# Nanobody mutations at the surface of a winged helix-turn-helix regulator

An aspartate on a short helix marks the site examined here, with cysteines and small nonpolar residues around it. The target is a winged helix-turn-helix transcriptional regulator from the PVC group, possibly one domain of it, and the binder is a nanobody. The structures and binding effects, however plausible, are computed and not measured.

Target sequence: MANEATKNLTDLAEVFKALGHPTRLWIVRNLARQEMCVCDFVAGTGEEFSAVSQHLNVLKKARVVESEKRGKHVFYKLVYQCIPWLIDCMEVRNEVLQLSPQEQLAIAEQQRQKLIEYLKTLPLK

Starting nanobody: QVQLVESGGGLVQAGDSLTLSCAASGRTDDIPAMGWFRQHPGKEREFVASITVENGLIYYADSVKGRFTISRDDVKNMVYLQMNSLKPEDTAVYYCAALVDESGSGETDYDYYWGQGTQVTVSS

Predicted starting complex, target first:
Amino acid sequence: MANEATKNLTDLAEVFKALGHPTRLWIVRNLARQEMCVCDFVAGTGEEFSAVSQHLNVLKKARVVESEKRGKHVFYKLVYQCIPWLIDCMEVRNEVLQLSPQEQLAIAEQQRQKLIEYLKTLPLK
Amino acid sequence: QVQLVESGGGLVQAGDSLTLSCAASGRTDDIPAMGWFRQHPGKEREFVASITVENGLIYYADSVKGRFTISRDDVKNMVYLQMNSLKPEDTAVYYCAALVDESGSGETDYDYYWGQGTQVTVSS
């Protein structure tokens, strides 16, 4: 059975591996606002081009981002538009853990409703 | 080649303001971004601020956000760093940096070019 229960999770696991770096999280978060070129990432991180290029390649191979040449620049955009929501959800964790169980449940329900409403706006089939 | 000339550094007191300027000359049509880095005594250079040409995006290090403002004059190929509410910990050599598209195509190869640096000293 080639572990059929986990077979379809391999691509998802690669997405999480690709997100496992502070610079790549920064890139994805900024791409939530607009498409960006390589120069924007180099300028915004202050890192060397080779390091930024390697991070973008990791994200592209995991199909988290895609690129397109426009004139003399290569632009990147998110493939997975839900990832910024995931990052935001995980970032509030420390604050949420300081709340009462009732407050935690209320926040979880609000996040669930926001995700549902977001998914309704996507042009998915 | 790209040449960068900084100016405006000096000695000021805590709480003062100072404006740094950087003029770019040479092959300036291949500069998609300019910015500022600084180097504290005995430490590595750290990012301060940058501005991009294509998208007009501005970035700041957390340590200067709200106090420093970067701006660009496209006609003159000048970039400026307005530094307000200066603190002794802002004391450093400030370097103008230009991100240069080495390939000339916008695709594959960028590197930073640096000015000689200008000293900023903030006394208490």
């Amino acid at each position: 059975m080639a572990n059929e229960a986990t077979k379809n999770l391999t691509d998802l696991a690669e997405v999480f591996k690709a997100l496992g770096h502070p610079t790549r999280l920064w890139i994805v978060r900024n791409l939530a606002r607009q498409e960006m070129c390589v120069c924007d990432f180099v300028a915004g991180t202050g890192e060397e081009f080779s390091a930024v290029s390697q991070h973008l390649n990791v994200l592209k191979k995991a199909r988290v981002v895609e690129s397109e040449k426009r004139g003399k620049h290569v632009f990147y955009k998110l493939v997975y538009q839900c990832i910024p929501w995931l990052i935001d959800c995980m970032e509030v964790r420390n604050e949420v853990l300081q709340l009462s169980p009732q407050e935690q449940l209320a926040i979880a329900e609000q996040q669930r409703q926001k995700l549902i409403e977001y998914l309704k706006t996507l042009p998915l089939k | 080649q790209v040449q960068l000339v900084e100016s405006g550094g000096g000695l000021v007191q805590a709480g003062d303001s100072l404006t740094l300027s950087c003029a770019a000359s040479g092959r300036t049509d291949d500069i998609p971004a300019m910015g500022w880095f600084r180097q504290h005594p005995g430490k590595e250079r750290e990012f301060v601020a940058s501005i991009t040409v294509e998208n007009g995006l501005i970035y700041y290090a957390d340590s200067v956000k709200g106090r420093f403002t970067i701006s660009r004059d496209d006609v003159k190929n000048m970039v400026y760093l307005q530094m307000n509410s200066l603190k002794p910990e802002d004391t450093a050599v400030y370097y103008c940096a230009a991100l240069v598209d080495e390939s000339g195509s916008g695709e594959t190869d960028y590197d930073y070019y640096w000015g000689q640096g200008t000293q900023v000293t903030v006394s208490s």

Numbering is sequential along each chain, without an antibody scheme. Mutations are always in the nanobody, and the residues they contact belong to the target. Each trial is compared with the parent sequence, the best design up to that point.

## 1. Y59K and Y110M

Tyr59 in CDR2 rests against the target's Trp26 and Gly44, while Tyr110 in CDR3 covers Val38, Cys39 and Phe49. Replacing both is predicted to impair binding severely. No reliable pose emerges. Flexible chains may cover these nonpolar patches less well than rings, but the two effects cannot be separated.

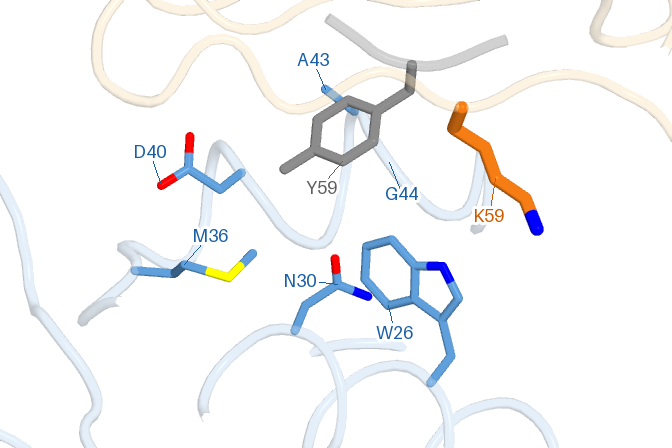
Y59K near target Trp26 and Gly44, with the old side chain gray, the new one orange and target residues blue. These views use one predicted model apiece and draw its polar contacts as dashes; the description keeps to bonds found in a majority of the models.

## 2. Y112H

Tyr112 in CDR3 lies against the target's Val42 and Gly46 and hydrogen-bonds to the Val42 backbone. Histidine comes out far behind in the prediction. Its placement is uncertain, but a smaller, more polar ring probably cannot span the same surface.

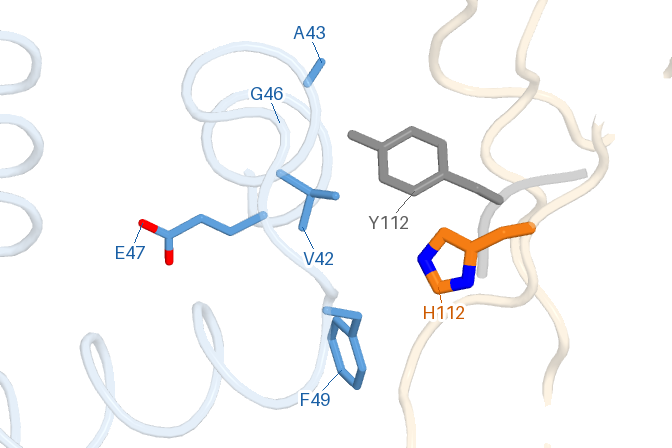
Y112H, overlaid on the parent pose, near target Val42, Gly46 and Glu47.

## 3. S105M

Ser105 in CDR3 only grazes the target's Lys72 and His73. The methionine variant is predicted to bind worse. It has no dependable pose, and the faint original contacts do not explain the loss.

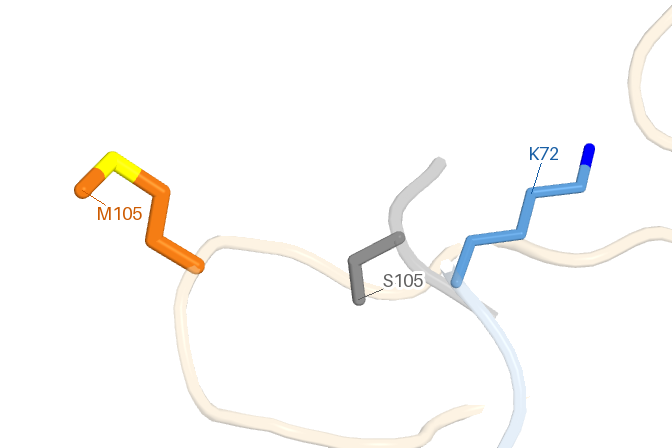
S105M, overlaid on the parent pose, beside target Lys72.

## 4. G106L

Gly106 in CDR3 forms a backbone-to-backbone hydrogen bond with the target's Lys72. The calculation strongly disfavors leucine, and the complex cannot be placed with confidence. The loop may need glycine's flexibility or small size.

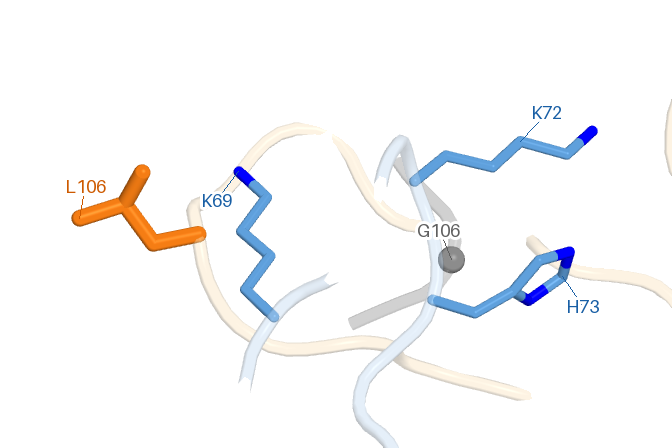
G106L, overlaid on the parent pose, near target Lys69, Lys72 and His73.

## 5. N55R

Asn55 in CDR2 touches the target's Asp40 and hydrogen-bonds to it. Arginine is predicted to improve binding, and N55R enters the parent sequence.

Arg55 forms a salt bridge with Asp40 and a hydrogen bond to the Glu35 backbone, so its charge and reach are the likely advantages. Elsewhere, nanobody Tyr112 gains a bond to the target's Glu47 backbone, while Leu57 loses contact with target Met36 and Glu107 loses its salt bridge to target Lys69.

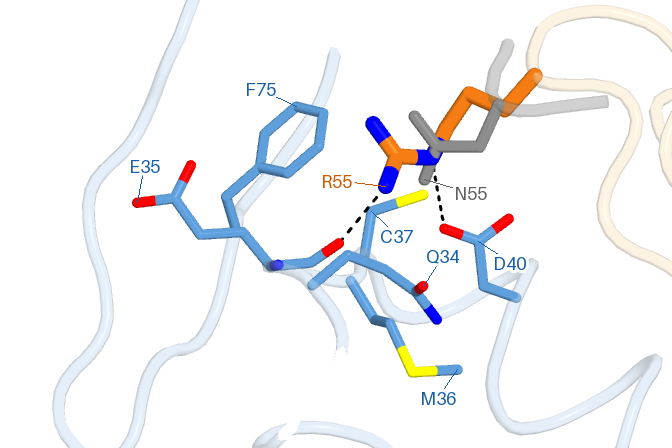
N55R near target Glu35, Asp40 and Phe75.

## 6. L57F and Y112W

Leu57 in CDR2 contacts the target's Gln34 and Asp40. Tyr112 lies on Val42 and Gly46, bonding to the Val42 and Glu47 backbones. The pair comes out ahead in the prediction, and both mutations are carried forward.

Phe57 keeps the same partners. Trp112 gives up the Val42 bond but retains the others and adds packing on Ala43, while nanobody Tyr59 gains a bond to the target's Asp40 backbone. Broader ring surfaces may help, although neither mutation is tested alone.

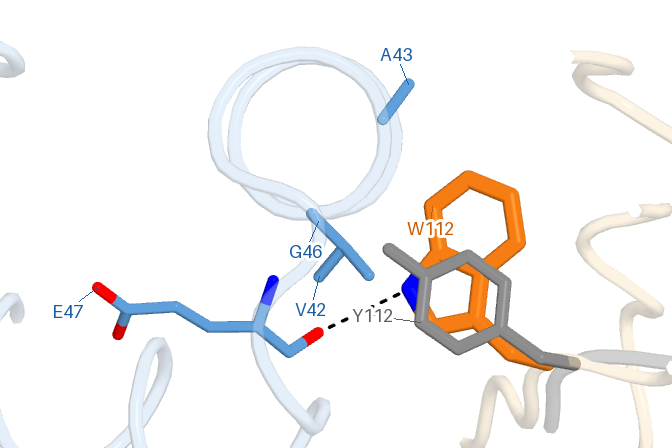
Y112W near target Val42, Ala43, Gly46 and Glu47.

## 7. L99F

Leu99 in CDR3 sits against the target's Val42 and Ala43. With phenylalanine, the nanobody is predicted to bind much worse. No trustworthy pose is found, and the rigid ring may be too bulky for the space beside the helix.

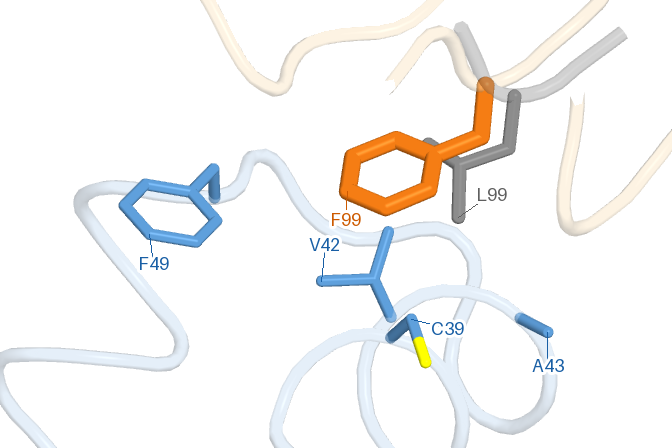
L99F near target Cys39, Val42, Ala43 and Phe49.

## 8. T52G, Y110Q and W112Q

Thr52 in CDR2 brushes the target's Asp40 and Ala43. Tyr110 covers Cys39 and Phe49, and Trp112 covers Val42, Ala43 and Gly46 while bonding to the Glu47 backbone. This combination is heavily disfavored by the calculation.

The nanobody adopts a different pose, in which Gly52 and Gln110 make only glancing contacts and Gln112 packs and hydrogen-bonds at the target's Phe49 and Ser50. Losing both rings plausibly undermines the original arrangement, though T52G may contribute.

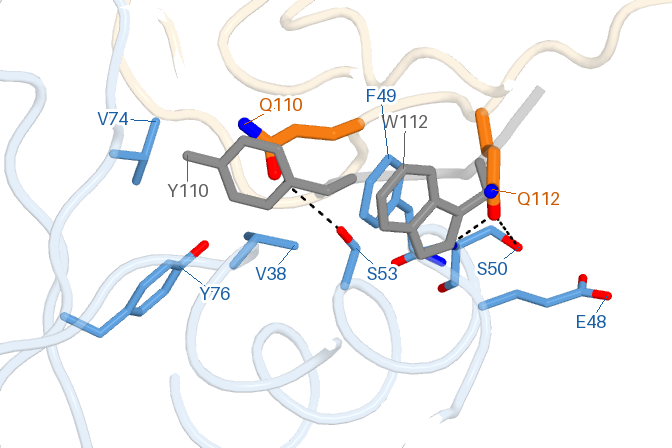
W112Q and Y110Q near target Val38, Phe49 and Ser50, with the old binder overlaid on the new pose.

## 9. S50W

The nanobody's Ser50, in CDR2, hydrogen-bonds to the backbone of target Ala43. Tryptophan is predicted to impair binding sharply. The pose is unresolved, but so close an approach probably leaves no room for a large ring.

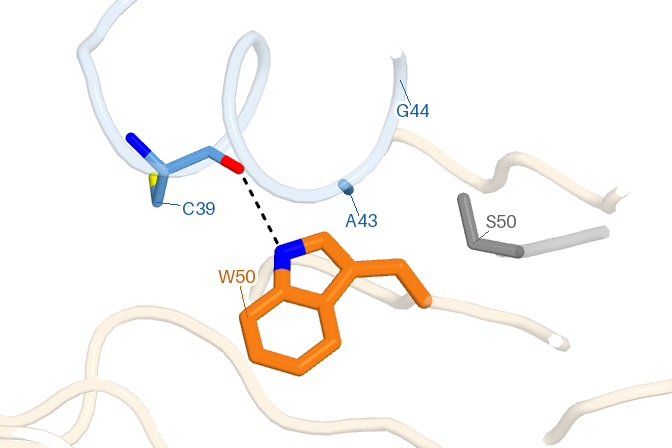
S50W near target Cys39, Ala43 and Gly44.

## 10. T52W and D109V

Thr52 lightly contacts the target's Asp40 and Ala43, and Asp109 in CDR3 just reaches Phe49. Together the mutations fall far behind in the prediction, with no credible pose. Crowding by Trp52 is one possible cause, but the valine cannot be ruled out.

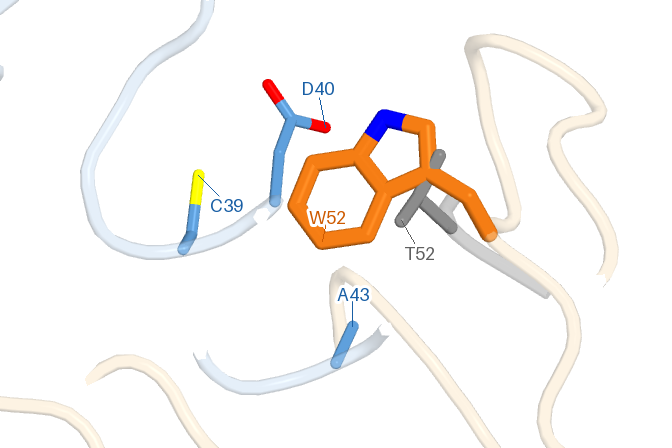
T52W near target Cys39, Asp40 and Ala43.

## 11. S50Q

Glutamine replaces nanobody Ser50, the partner of the target's Ala43 backbone. Predicted binding is far worse, and no pose is well supported. Since glutamine can also hydrogen-bond, this result and S50W together suggest a limit on size.

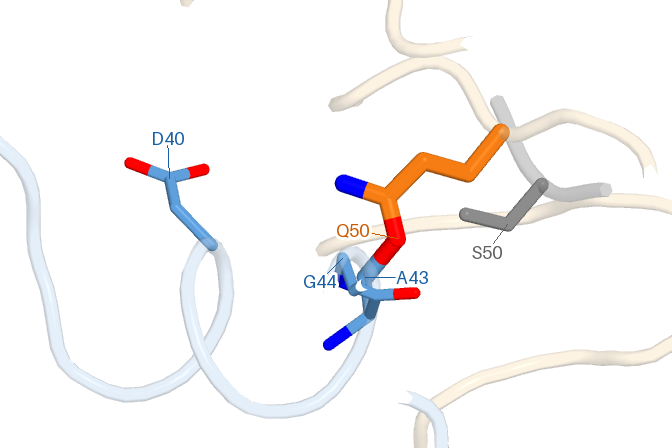
S50Q near target Asp40, Ala43 and Gly44.

## 12. F57Y, T108E and D109H

Phe57 rests on the target's Gln34 and Asp40. In CDR3, Thr108 contacts Phe49, which Asp109 only skims. The calculation favors this set, and all three mutations join the parent sequence.

Tyr57 keeps its packing and adds a hydrogen bond to the Glu35 backbone. His109 settles against Phe49, and Glu108 contacts Val38. Nanobody Leu99 and Tyr110 also pick up target Cys39 and Val38, respectively, while Tyr59 loses its Asp40 bond. The new hydroxyl and the ring beside Phe49 could both help, but their contributions are not isolated.

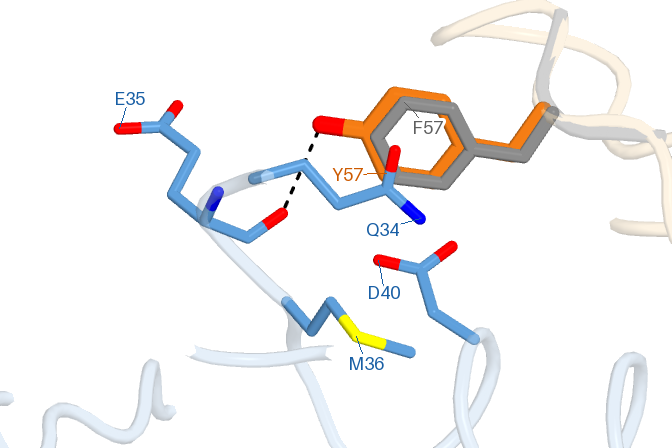
F57Y near target Gln34, Glu35 and Asp40.

## 13. R55K, L99T and Y110E

Arg55 forms a salt bridge with the target's Asp40 and leans on Phe75. Leu99 contacts Cys39, Val42 and Ala43, and Tyr110 covers Val38, Cys39 and Phe49. The variant is predicted to bind far worse.

Lys55 preserves the bridge but loses Phe75, Thr99 hardly reaches Val42, and Glu110 retains only Cys39. Nanobody Pro32 leaves target Cys39, while Asp111 gains a bond to the target's Phe49 backbone. The combined loss of nonpolar packing is the likely cost.

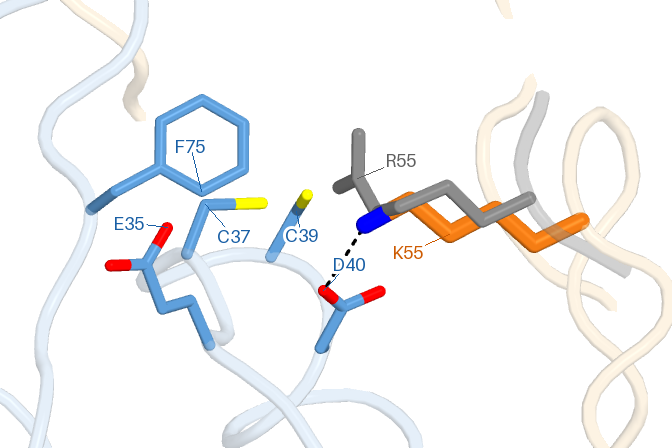
R55K near target Asp40 and Phe75.

## 14. Y59F, L99M and E108T

Tyr59 lies against the target's Trp26, Met36, Ala43 and Gly44. Leu99 contacts Cys39, Val42 and Ala43, and Glu108 touches Val38. Predicted binding is essentially unchanged, so the parent sequence stays.

Phe59 loses only Ala43, Met99 keeps leucine's partners, and Thr108 returns to Phe49. Nanobody Glu54 gains a hydrogen bond to target His73 as Pro32 leaves target Cys39. These conservative changes may each be tolerated, or may offset one another.

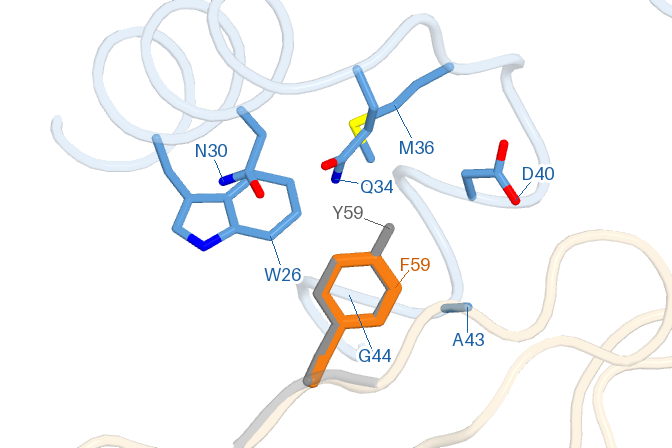
Y59F near target Trp26, Met36, Ala43 and Gly44.

## 15. L99V

Valine shortens Leu99, which contacts the target's Cys39, Val42 and Ala43. The variant comes out about level in the prediction and is not retained. Val99 still packs against Val42 and Ala43, suggesting that its contact with Cys39 is dispensable.

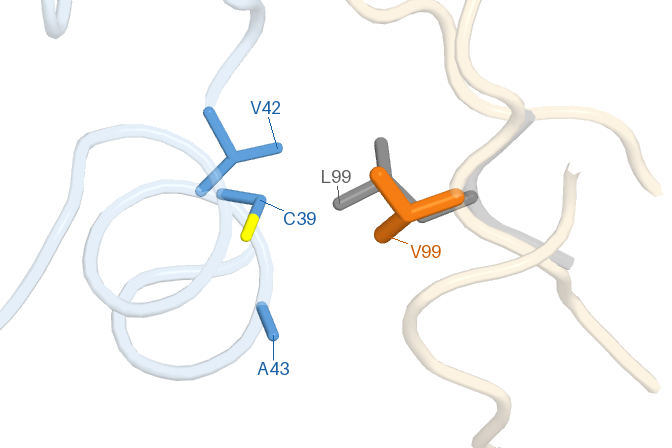
L99V near target Cys39, Val42 and Ala43.

## What the target favors

The best design comes from trial 12 and carries N55R, L57Y, T108E, D109H and Y112W relative to the start. It is predicted to bind far better than the starting nanobody, with moderate confidence in the modelled interface.

Final nanobody: QVQLVESGGGLVQAGDSLTLSCAASGRTDDIPAMGWFRQHPGKEREFVASITVERGYIYYADSVKGRFTISRDDVKNMVYLQMNSLKPEDTAVYYCAALVDESGSGEEHYDWYWGQGTQVTVSS

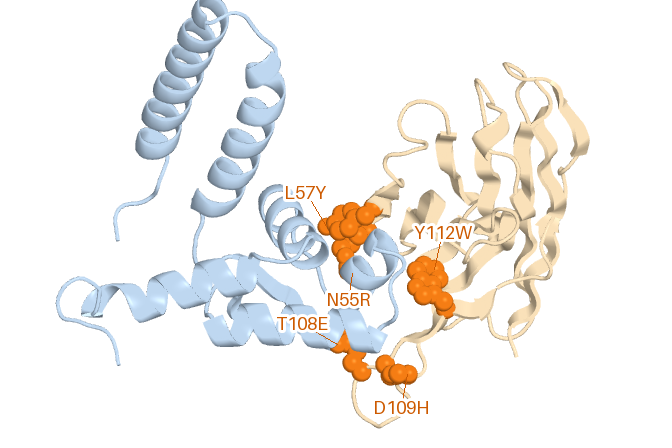
The final complex, with the target pale blue, the nanobody pale orange and side chains that differ from the start as orange spheres.

The predictions favor a binder that covers the target's helix from Val38 to Thr45 and its flanks with nonpolar surface, supported by a salt bridge from nanobody Arg55 to target Asp40. In the preferred design, aromatic side chains supply much of that cover: position 57 beside target Gln34, 59 against Trp26 and Met36, 109 and 110 at Phe49, and a large ring at 112 over Val42 and Gly46. Most of these preferences rest on combined mutations. Nanobody Pro32 and framework Phe37 and Phe47 complete the interface but are untested.

The calculations also favor a small serine at nanobody position 50, a moderate aliphatic side chain at 99, and the original Ser105 and Gly106. They argue against added bulk at 50 or 106, phenylalanine at 99, histidine at 112, and combinations that exchange the rings at 59, 110 or 112 for flexible or polar chains.